# Reading an Interface Edit by Edit: A Two-Helix Face Against FliJ

## The target, the starting design and how it sat

The target was the flagellar FliJ protein from a Bacillota bacterium, possibly one domain of it. FliJ belongs to the export machinery that helps build the bacterial flagellum.

Target sequence: MKIVRLLEFRKQQEQQAKGVLSQRVGQLREELNRLQSLKEELLRTENLSFQQVEFPVALLQQRACYLERLQGWIREQQEQVKKSRDRVQQARAKWEECRLEKEKMEKLMEKWEERQREREKVLTQRYLDEMGTLRFIDGNQC

The starting binder was a small protein of 80 residues.

Starting design: SEIEEIEILDEIVEILLAVANKMSKELLKLMEKEEKEGDEDDEIMKILLKVYRVVAFIQKVFRRMIFDLDDEIDELEEEQ

Folding the sequences together gives this model.
């Protein structure tokens, strides 16, 4: 039963690859949430300047510095999102590869099972033919 | 190509934002000096604050345009 063990191995590989894909999608979602949070913080900080009439200049300078830091953090986070998307794409490609290998093995197992059924059919027919021959010989002993 | 055209627009807006950022920094230097030297009824500071707010609005617009252009590039790259 080598082919049955190979099919189970391929099923395990597919499930493992599907698990990795799920993990990478979750990680991408987290990176996208972080990016969205940074963009929202940037927009909120920008809008503060339109809500207040007078600021000490030092506060305006601190806000400008913070906006520059946020823009830098957004660029860095965009790079992390890009890397995470690549990992999802790689995991999806691996999962598809494993799925196709499993499908190939399923087809091979169907062929093996058909061959075994045909072999059993042939052996059963030979037995029935032999028993019919033996009964014919015995029945003619008159 | 369409992606190359959008990438050029993104770069142009990034340059425009960089200029607006420098304008904001120079305005803040002028405002800092005026804050130290000006009197309580400082008409120059009032003008500087108005200009600063216009520049801040321009910065907001450019940052938003960059986000939109970046999203468009990502969408087109996913289609390839």
């Amino acid at each position: 039963m080598k082919i049955v063990r190979l099919l189970e191995f391929r099923k395990q590989q597919e499930q493992q690859a599907k698990g990795v894909l799920s993990q990478r999608v979750g990680q991408l979602r987290e990176e996208l949430n972080r990016l969205q949070s940074l963009k929202e913080e940037l927009l909120r900080t920008e809008n503060l300047s339109f809500q207040q009439v007078e600021f000490p200049v030092a506060l305006l300078q601190q806000r400008a510095c913070y906006l520059e830091r946020l823009q830098g953090w957004i660029r860095e986070q965009q790079e992390q999102v890009k890397k995470s998307r690549d990992r999802v794409q790689q995991a999806r490609a691996k999962w598809e590869e494993c799925r196709l290998e499993k499908e190939k093995m399923e087809k091979l197992m169907e062929k093996w099972e058909e061959r075994q059924r045909e072999r059993e059919k042939v052996l059963t027919q030979r037995y029935l033919d032999e028993m019919g021959t033996l009964r014919f010989i015995d029945g003619n002993q008159c | 190509s369409e992606i190359e055209e959008i990438e050029i627009l993104d770069e142009i807006v990034e340059i425009l934002l960089a200029v607006a950022n420098k304008m904001s920094k120079e305005l803040l230097k002028l405002m800092e000096k005026e804050e130290k030297e000006g009197d309580e009824d400082d008409e120059i500071m009032k003008i500087l604050l108005k200009v600063y707010r216009v520049v801040a609005f321009i910065q907001k617009v450019f940052r938003r345009m960059i986000f939109d252009l970046d999203d468009e590039i990502d969408e087109l790259e996913e289609e390839q």

Every structure and every binding outcome below was computed from models of the two proteins together; none was measured.

In the starting model, two binder helices lay against the target between about L35 and Q89, a largely helical region with a loop around V53 and P56. The target offered two kinds of surface there. One was nonpolar: L42, F50, V57, L60 and I74. The other was charged: K39, E46, E68, R75 and R85.

The binder's first helix placed L28 and M31 on the nonpolar part, E14 opposite R75, K25 opposite E68, and E35 beside V57. Its second helix placed Y52, F57 and F67 on nonpolar residues, R63 opposite E46, D71 opposite K39, and both D74 and E78 opposite R85.

Each mutant below was built from the current lead, which at first was this starting design. A mutant replaced the lead only if it came out ahead. Before reading each outcome, try to guess it.

## K to S at position 25, L to T at position 28

Both replacements were on the binder's first helix. K25 formed a salt bridge with the target's E68, and L28 rested on L60 and Q61.

This mutant came out behind the current lead in the prediction, so the lead stayed. S25 made no lasting contact, and T28 kept Q61 but lost L60. Elsewhere, binder K60 gained F50, while E35 lost its hydrogen bond to the V57 backbone and D74 its salt bridge with R85. Serine carries no charge to pair with E68, which may have contributed, but the two replacements could not be separated.

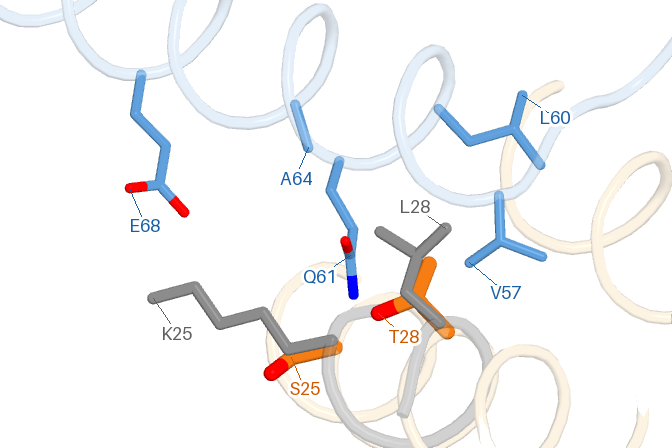
Binder replacements L28T and K25S near target residues V57, L60, Q61, A64 and E68, with the old side chains in gray, the new ones in orange and the target's residues in blue. In every panel, a dashed line is a polar contact in that particular model; the text follows the consensus of the predictions, so the two can differ.

## E to F at position 35, R to K at position 53

In the lead, the side chains of binder E35 and R53 each hydrogen-bonded to the target's backbone, E35 at V57 and R53 at V53. Each also rested against the same residue it bonded to.

Computed binding went down, and the lead was kept. F35 had only a marginal contact with V57, and K53 was only loosely near F50, Q52 and V53. Phenylalanine's side chain cannot form the hydrogen bond that glutamate made, a likely part of the loss, although the change at 53 came with it.

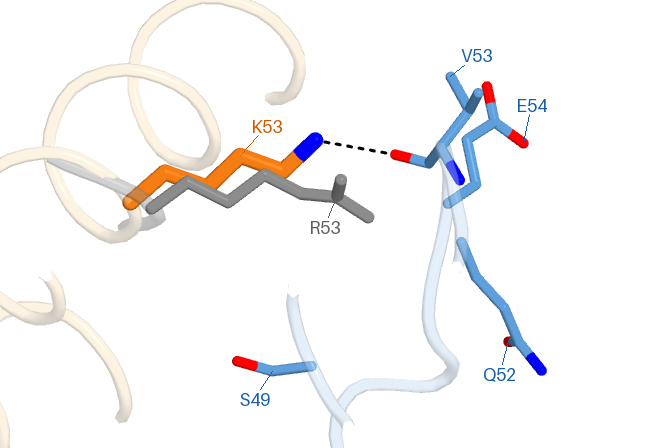
Close-up of the binder replacement R53K with target residues S49, Q52, V53 and E54.

## L to F at position 49, R to Y at position 53

Binder L49 had no lasting contact with the target. R53 was again the residue bonded to the V53 backbone.

The prediction put this mutant level with the current lead, which therefore stayed in place. F49 now touched E54. Y53 rested on S49, and its side chain hydrogen-bonded to the backbone of Q52 and V53. Tyrosine's hydroxyl can hydrogen-bond, so it probably stood in for what arginine had done.

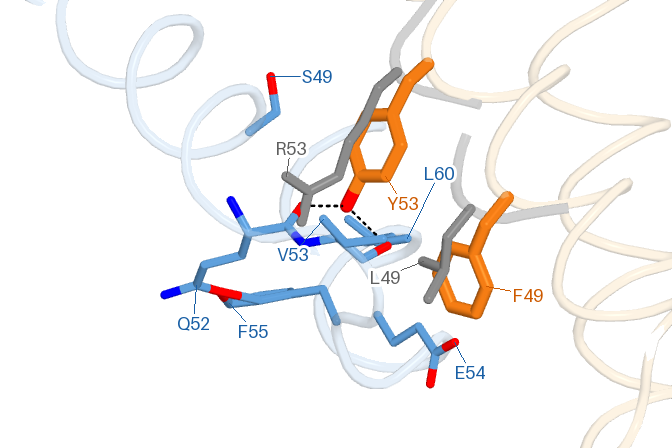
Close-up of the binder replacements R53Y and L49F with target residues S49, Q52, V53, E54, F55 and L60.

## E to Q at position 14, R to M at position 53, K to E at position 60

Binder E14 paired with the target's R75, and R53 held the V53 backbone. K60 lay against E46 and hydrogen-bonded to N47.

In the prediction this mutant came out behind, and the lead did not change. Q14 made no lasting contact, M53 came only loosely near L48, and E60 touched N47 alone. Around them, M31 moved from V57 to L60, L49 gained F55, Y52 gained L48, and E35 lost its hydrogen bond at V57. Glutamine is neutral and cannot form a salt bridge with R75. That may explain part of the drop, with two other replacements in play.

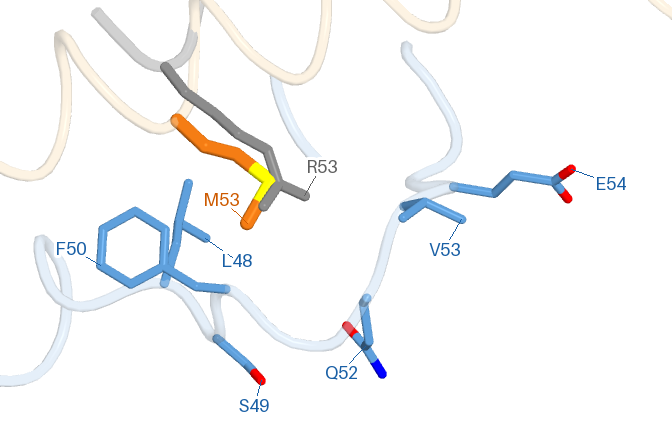
Close-up of the binder replacement R53M with target residues L48, S49, F50, Q52, V53 and E54.

## L to F at position 28, F to I at position 67, D to N at position 74

Binder L28 covered L60 and Q61. F67 sat among K39, L42 and I74, and D74 formed a salt bridge with R85.

Computed binding stayed about where it was, so the current lead was retained. F28 kept its two partners and added A64, I67 kept only K39, and N74 was left with a faint contact to R85. N21 gained E68 and R63 gained L67, while E32 lost its hydrogen bond to Q61 and R53 its bond to the V53 backbone. The larger, still nonpolar F28 may have offset losses elsewhere.

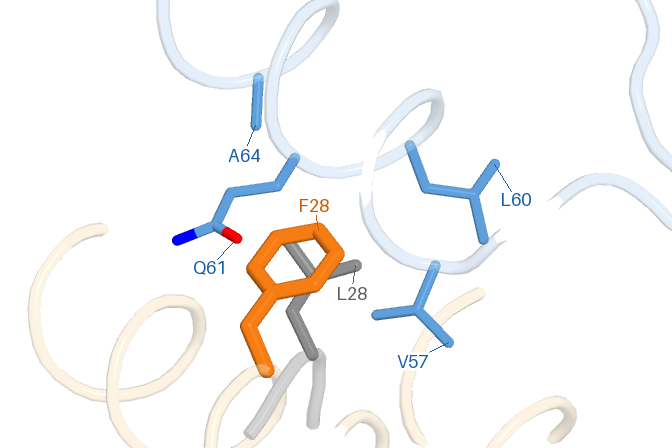
Close-up of the binder replacement L28F with target residues V57, L60, Q61 and A64.

## Y to D at position 52, R to K at position 63, E to W at position 78

Binder Y52 rested on L60. R63 touched L42 and E46 and formed a salt bridge with E46, while E78 did the same with R85.

Computed binding went down by a wide margin, and the lead stood. The binder was also modelled in a different place on the target. There D52 paired with R10 but lay close to E97, another negative charge, K63 touched L108, and W78 touched nothing lastingly. These contacts belong to another site, so they cannot show which replacement upset the original one.

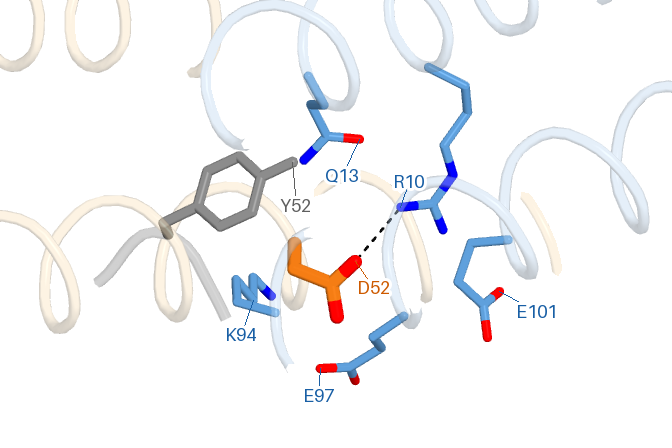
Close-up of the binder replacement Y52D, with the old binder laid onto the new pose, and target residues R10, Q13, K94, E97 and E101.

## E to I at position 32, A to Q at position 56, K to Y at position 60

Binder E32 hydrogen-bonded to Q61, and A56 lay only loosely near F50. K60 still touched E46 and bonded to N47.

This mutant finished level with the current lead in the prediction and was not carried forward. I32 touched V57 and Q61, Q56 touched S49 and F50, and Y60 spread over L43, E46, N47 and F50. M31 also gained L60, and R63 gained L43. The contacts do not explain why this broader coverage brought no predicted gain.

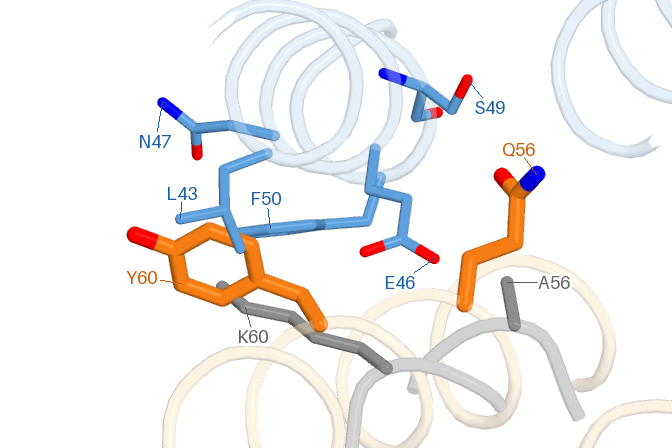
Close-up of the binder replacements K60Y and A56Q with target residues L43, E46, N47, S49 and F50.

## L to K at position 17, D to H at position 70

Both old residues sat at the margin: binder L17 was only lightly in contact with Q71, and D70 with Q78.

The prediction showed no real change, and the lead was kept. K17 now hydrogen-bonded to Q71, and H70 to Q78, while R53 lost its bond to the V53 backbone. K17 also came close to R75. Two positive charges repel, which may have cancelled some of what the new bonds offered.

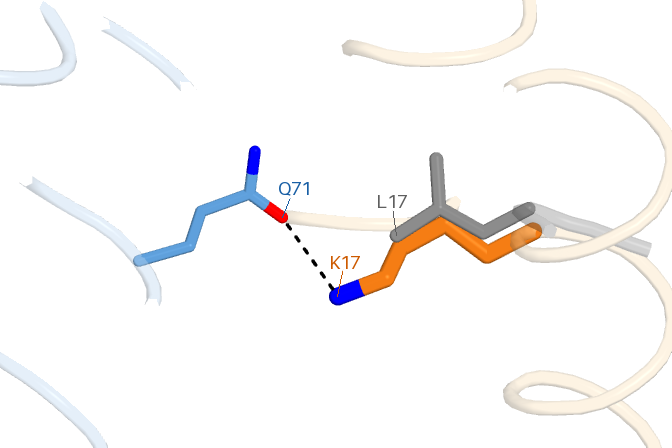
Close-up of the binder replacement L17K with target residue Q71.

## M to W at position 31, F to W at position 57, D to H at position 70

Binder M31 rested on V57 and F57 on F50. D70 was the same lightly placed neighbor of Q78.

Predicted binding was again about equal, leaving the lead as it was. W31 covered V57 and L60, W57 stayed on F50, and H70 touched Q78. E35, however, lost both its hydrogen bond and its contact at V57. Tryptophan is large and mostly nonpolar, so it plausibly suited the same nonpolar surface, with the loss at E35 weighing against it.

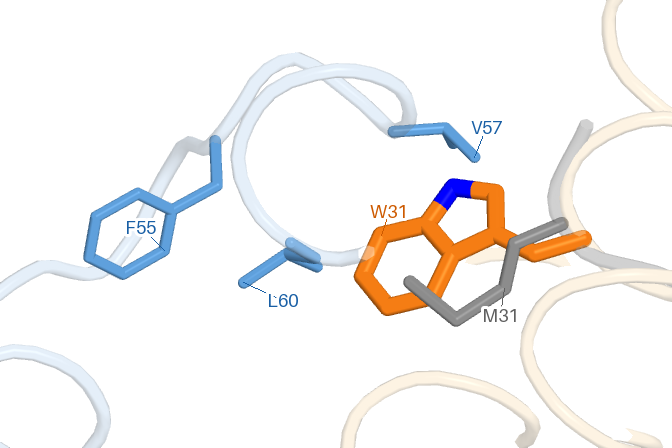
Close-up of the binder replacement M31W with target residues F55, V57 and L60.

## D to N at position 10, E to R at position 34, Y to N at position 52

Binder D10 and E34 had no lasting contact with the target. Y52 rested on L60.

The mutant and the current lead were close to even in the prediction, so the lead remained. N10 and R34 still touched nothing lastingly, and N52 had only a weak contact with L60. K60 gained F50 and R63 gained L67, while R53 lost its backbone bond. Changing charge at 10 and 34 probably mattered little because neither side chain was at the interface.

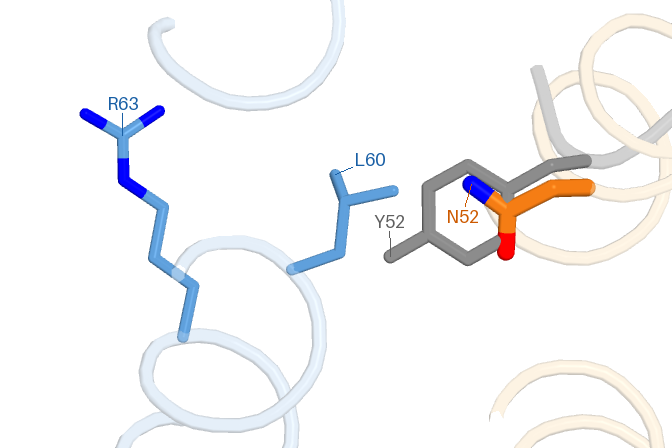
Close-up of the binder replacement Y52N with target residues L60 and R63.

## Y to Q at position 52, K to S at position 60, R to Y at position 63

Here binder Y52 contacted L60, K60 contacted E46 and N47, and R63 contacted L42 and E46, with a salt bridge to the latter.

This mutant came out behind in the prediction and was set aside. Q52 still touched L60, S60 kept E46 but not N47, and Y63 touched L42, E46 and Q71, hydrogen-bonding to Q71. K25 now rested on E68, while E35 and R53 both lost their bonds to the target's backbone. Neutral Y63 could not replace the salt bridge with E46, a plausible contributor among several changes.

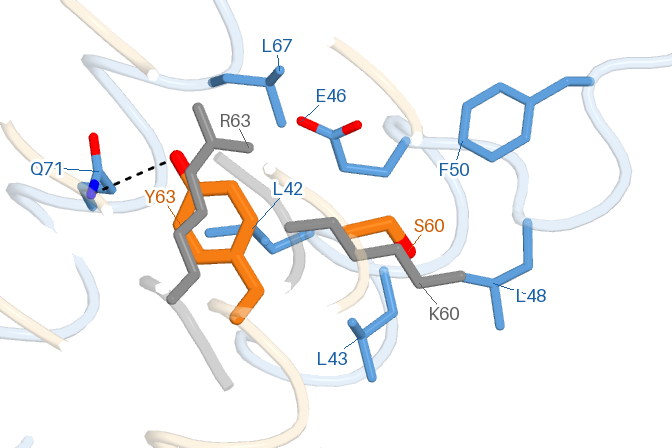
Close-up of the binder replacements R63Y and K60S with target residues L42, L43, E46, L48, F50, L67 and Q71.

## K to S at position 25, R to A at position 53

Two familiar binder residues changed together: K25, paired with E68, and R53, bonded to the V53 backbone.

Computed binding held steady, and the current lead stayed. Neither S25 nor A53 made a lasting contact. The lost contacts would suggest a drop that the prediction did not show, so in this setting neither original side chain appeared essential.

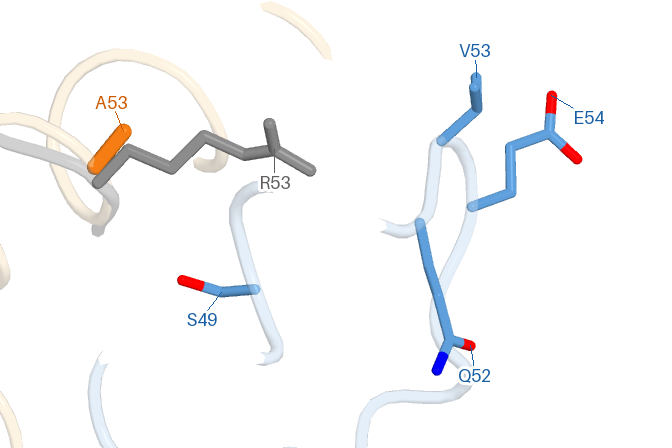
Close-up of the binder replacement R53A with target residues S49, Q52, V53 and E54.

## K to Y at position 25, L to E at position 28, R to L at position 53

Binder K25 paired with E68, L28 covered L60 and Q61, and R53 held V53.

Once more the prediction gave a near tie, and the lead was unchanged. Y25 touched nothing lastingly, E28 kept Q61 but lost L60, and L53 had only faint contact with S49 and F50. Polar E28 could still suit polar Q61, but the contacts do not fully explain why so many losses cost so little.

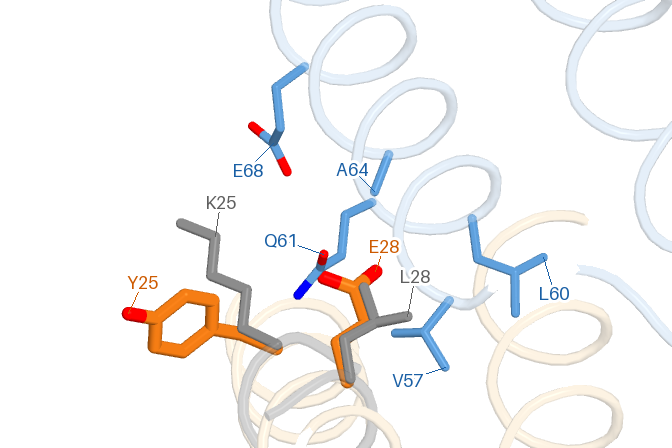
Close-up of the binder replacements L28E and K25Y with target residues V57, L60, Q61, A64 and E68.

## K to A at position 22, K to A at position 60, F to I at position 67

Binder K22 had no lasting contact. K60 touched E46 and bonded to N47, and F67 sat among K39, L42 and I74.

This mutant came out ahead in the prediction and became the current lead, carrying all three replacements forward. A22 remained without contact, A60 touched E46 and F50, and I67 kept K39 and I74. R63 exchanged L42 for L67, D71 gained a hydrogen bond to Q78, and E32 lost its bond to Q61. Small, nonpolar A60 may have suited the space beside F50, but the gain belongs to the set.

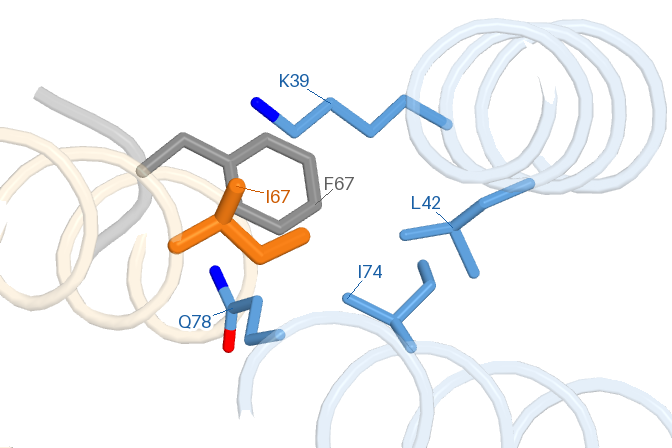
Close-up of the binder replacement F67I with target residues K39, L42, I74 and Q78.

## N to R at position 21, D to T at position 70

In the new lead, binder N21 had no lasting contact, and D70 was only slightly in touch with Q78.

Computed binding went up again, so this mutant became the current lead with both replacements kept. R21 rested on E68, formed a salt bridge with it and hydrogen-bonded to Q71. T70 made a firmer contact with Q78. R53 rested on V53, and E75 gained a salt bridge with R85. Positive R21 opposite negative E68 is the clearest likely reason, though T70 came with it.

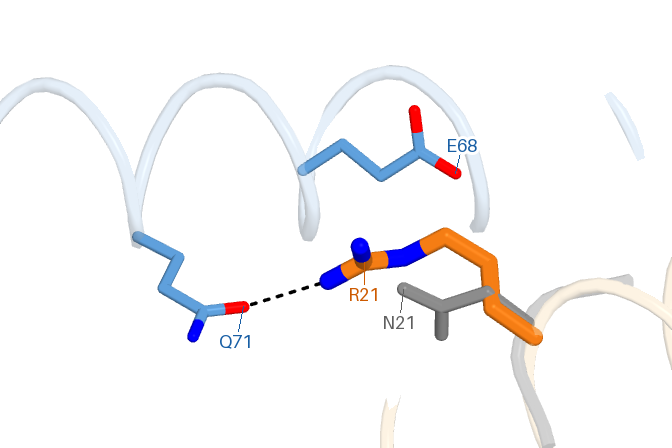
Close-up of the binder replacement N21R with target residues E68 and Q71.

## L to N at position 17, L to F at position 28, E to L at position 34

Binder L17 was lightly placed against Q71, L28 rested on L60 and Q61, and E34 had no lasting contact.

This mutant fell far behind in the prediction, and the lead was kept. The model found no placement it could trust, so there were no new contacts to interpret and the cause stays open. F28 had been tolerated in an earlier mutant, which makes it a less obvious suspect.

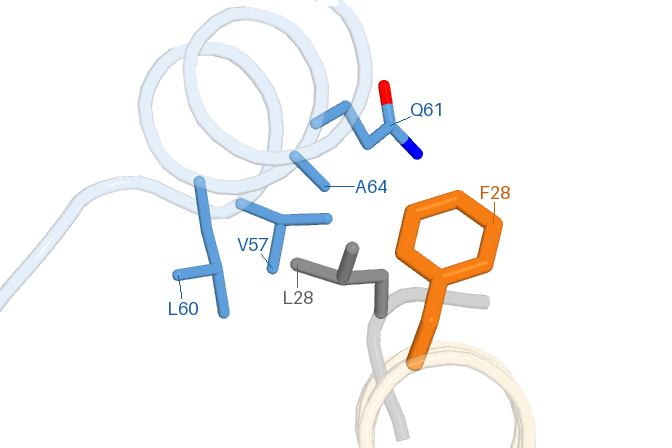
Close-up of the binder replacement L28F with target residues V57, L60, Q61 and A64.

## L to N at position 17, A to V at position 60, E to D at position 78

Binder L17 lay lightly against Q71. A60 touched E46 and F50, and E78 formed a salt bridge with R85.

Computed binding dropped sharply, and the lead stood. Again no trustworthy placement emerged. N17 was common to this mutant and the previous one, which raises suspicion, but neither tested it alone.

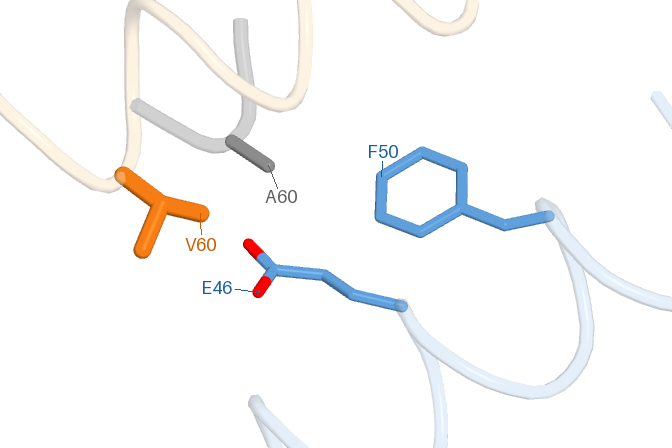
Close-up of the binder replacement A60V, with the variant laid onto the earlier design's pose, and target residues E46 and F50.

## M to W at position 31, I to Q at position 67, T to H at position 70

Binder M31 rested on V57. I67 touched K39 and I74, and its backbone hydrogen-bonded to Q78, which T70 also touched.

The mutant came out far behind in the prediction, so the lead was not replaced. W31 covered V57 and L60, and H70 kept Q78, but Q67 kept only K39. E35 lost its bond at V57, D71 its bond to Q78, and D74 its contact with K82. Polar glutamine is a poorer match for nonpolar I74, a likely contributor, though not an isolated one.

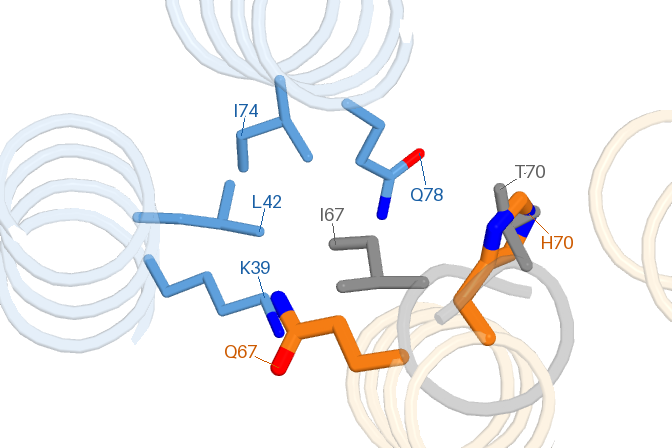
Close-up of the binder replacements I67Q and T70H with target residues K39, L42, I74 and Q78.

## The final design

The best design overall was the lead carrying R21, A22, A60, I67 and T70. It was predicted to bind better than the starting design, and its modelled interface was a confident one.

Final design: SEIEEIEILDEIVEILLAVARAMSKELLKLMEKEEKEGDEDDEIMKILLKVYRVVAFIQAVFRRMIIDLTDEIDELEEEQ

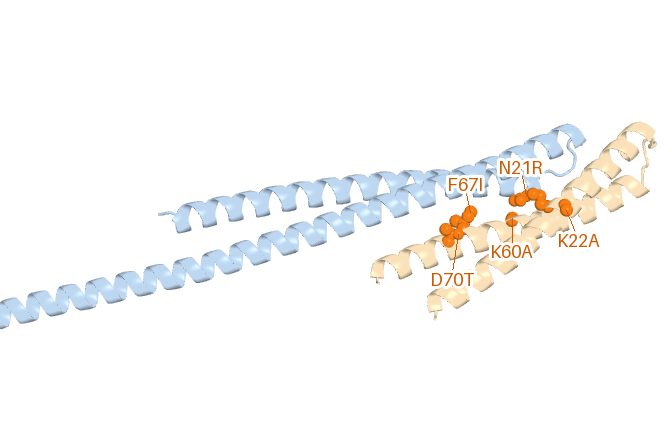
The whole final complex, with the target in pale blue, the binder in pale orange and the side chains that differ from the start shown as orange spheres.

## What this target wants from a binder

The predictions favor a nonpolar strip flanked by matched charges. On the binder's first helix, M31 covered V57 and L28 covered L60. Tryptophan at 31 kept that coverage, and phenylalanine at 28 was tolerated once. Polar residues at 28 gave mixed results. On the second helix, an aromatic residue at 57 suited F50. A nonpolar residue at 67 suited I74, and the one mutant with glutamine there fell far behind.

For charge, the predictions favor negative side chains at 14, 71, 75, 77 and 78, facing R75, K39, R85 and K82. They favor positive ones at 21 and 63, facing E68 and E46. Both mutants that changed E78 dropped sharply, always with other changes present. E35 is worth keeping for its bond to the V57 backbone, though losing that bond was not always costly.

Position 60 looked sensitive. Alanine was part of a gain and tyrosine held level, while glutamate, serine and valine each appeared in mutants that fell behind. Positions 25 and 53 looked more forgiving, since several replacements there left the prediction level.

The predictions advise against asparagine at 17, which was present both times the placement was lost, and against a polar side chain facing I74. Because most replacements were tested in groups, these are leads to test one at a time.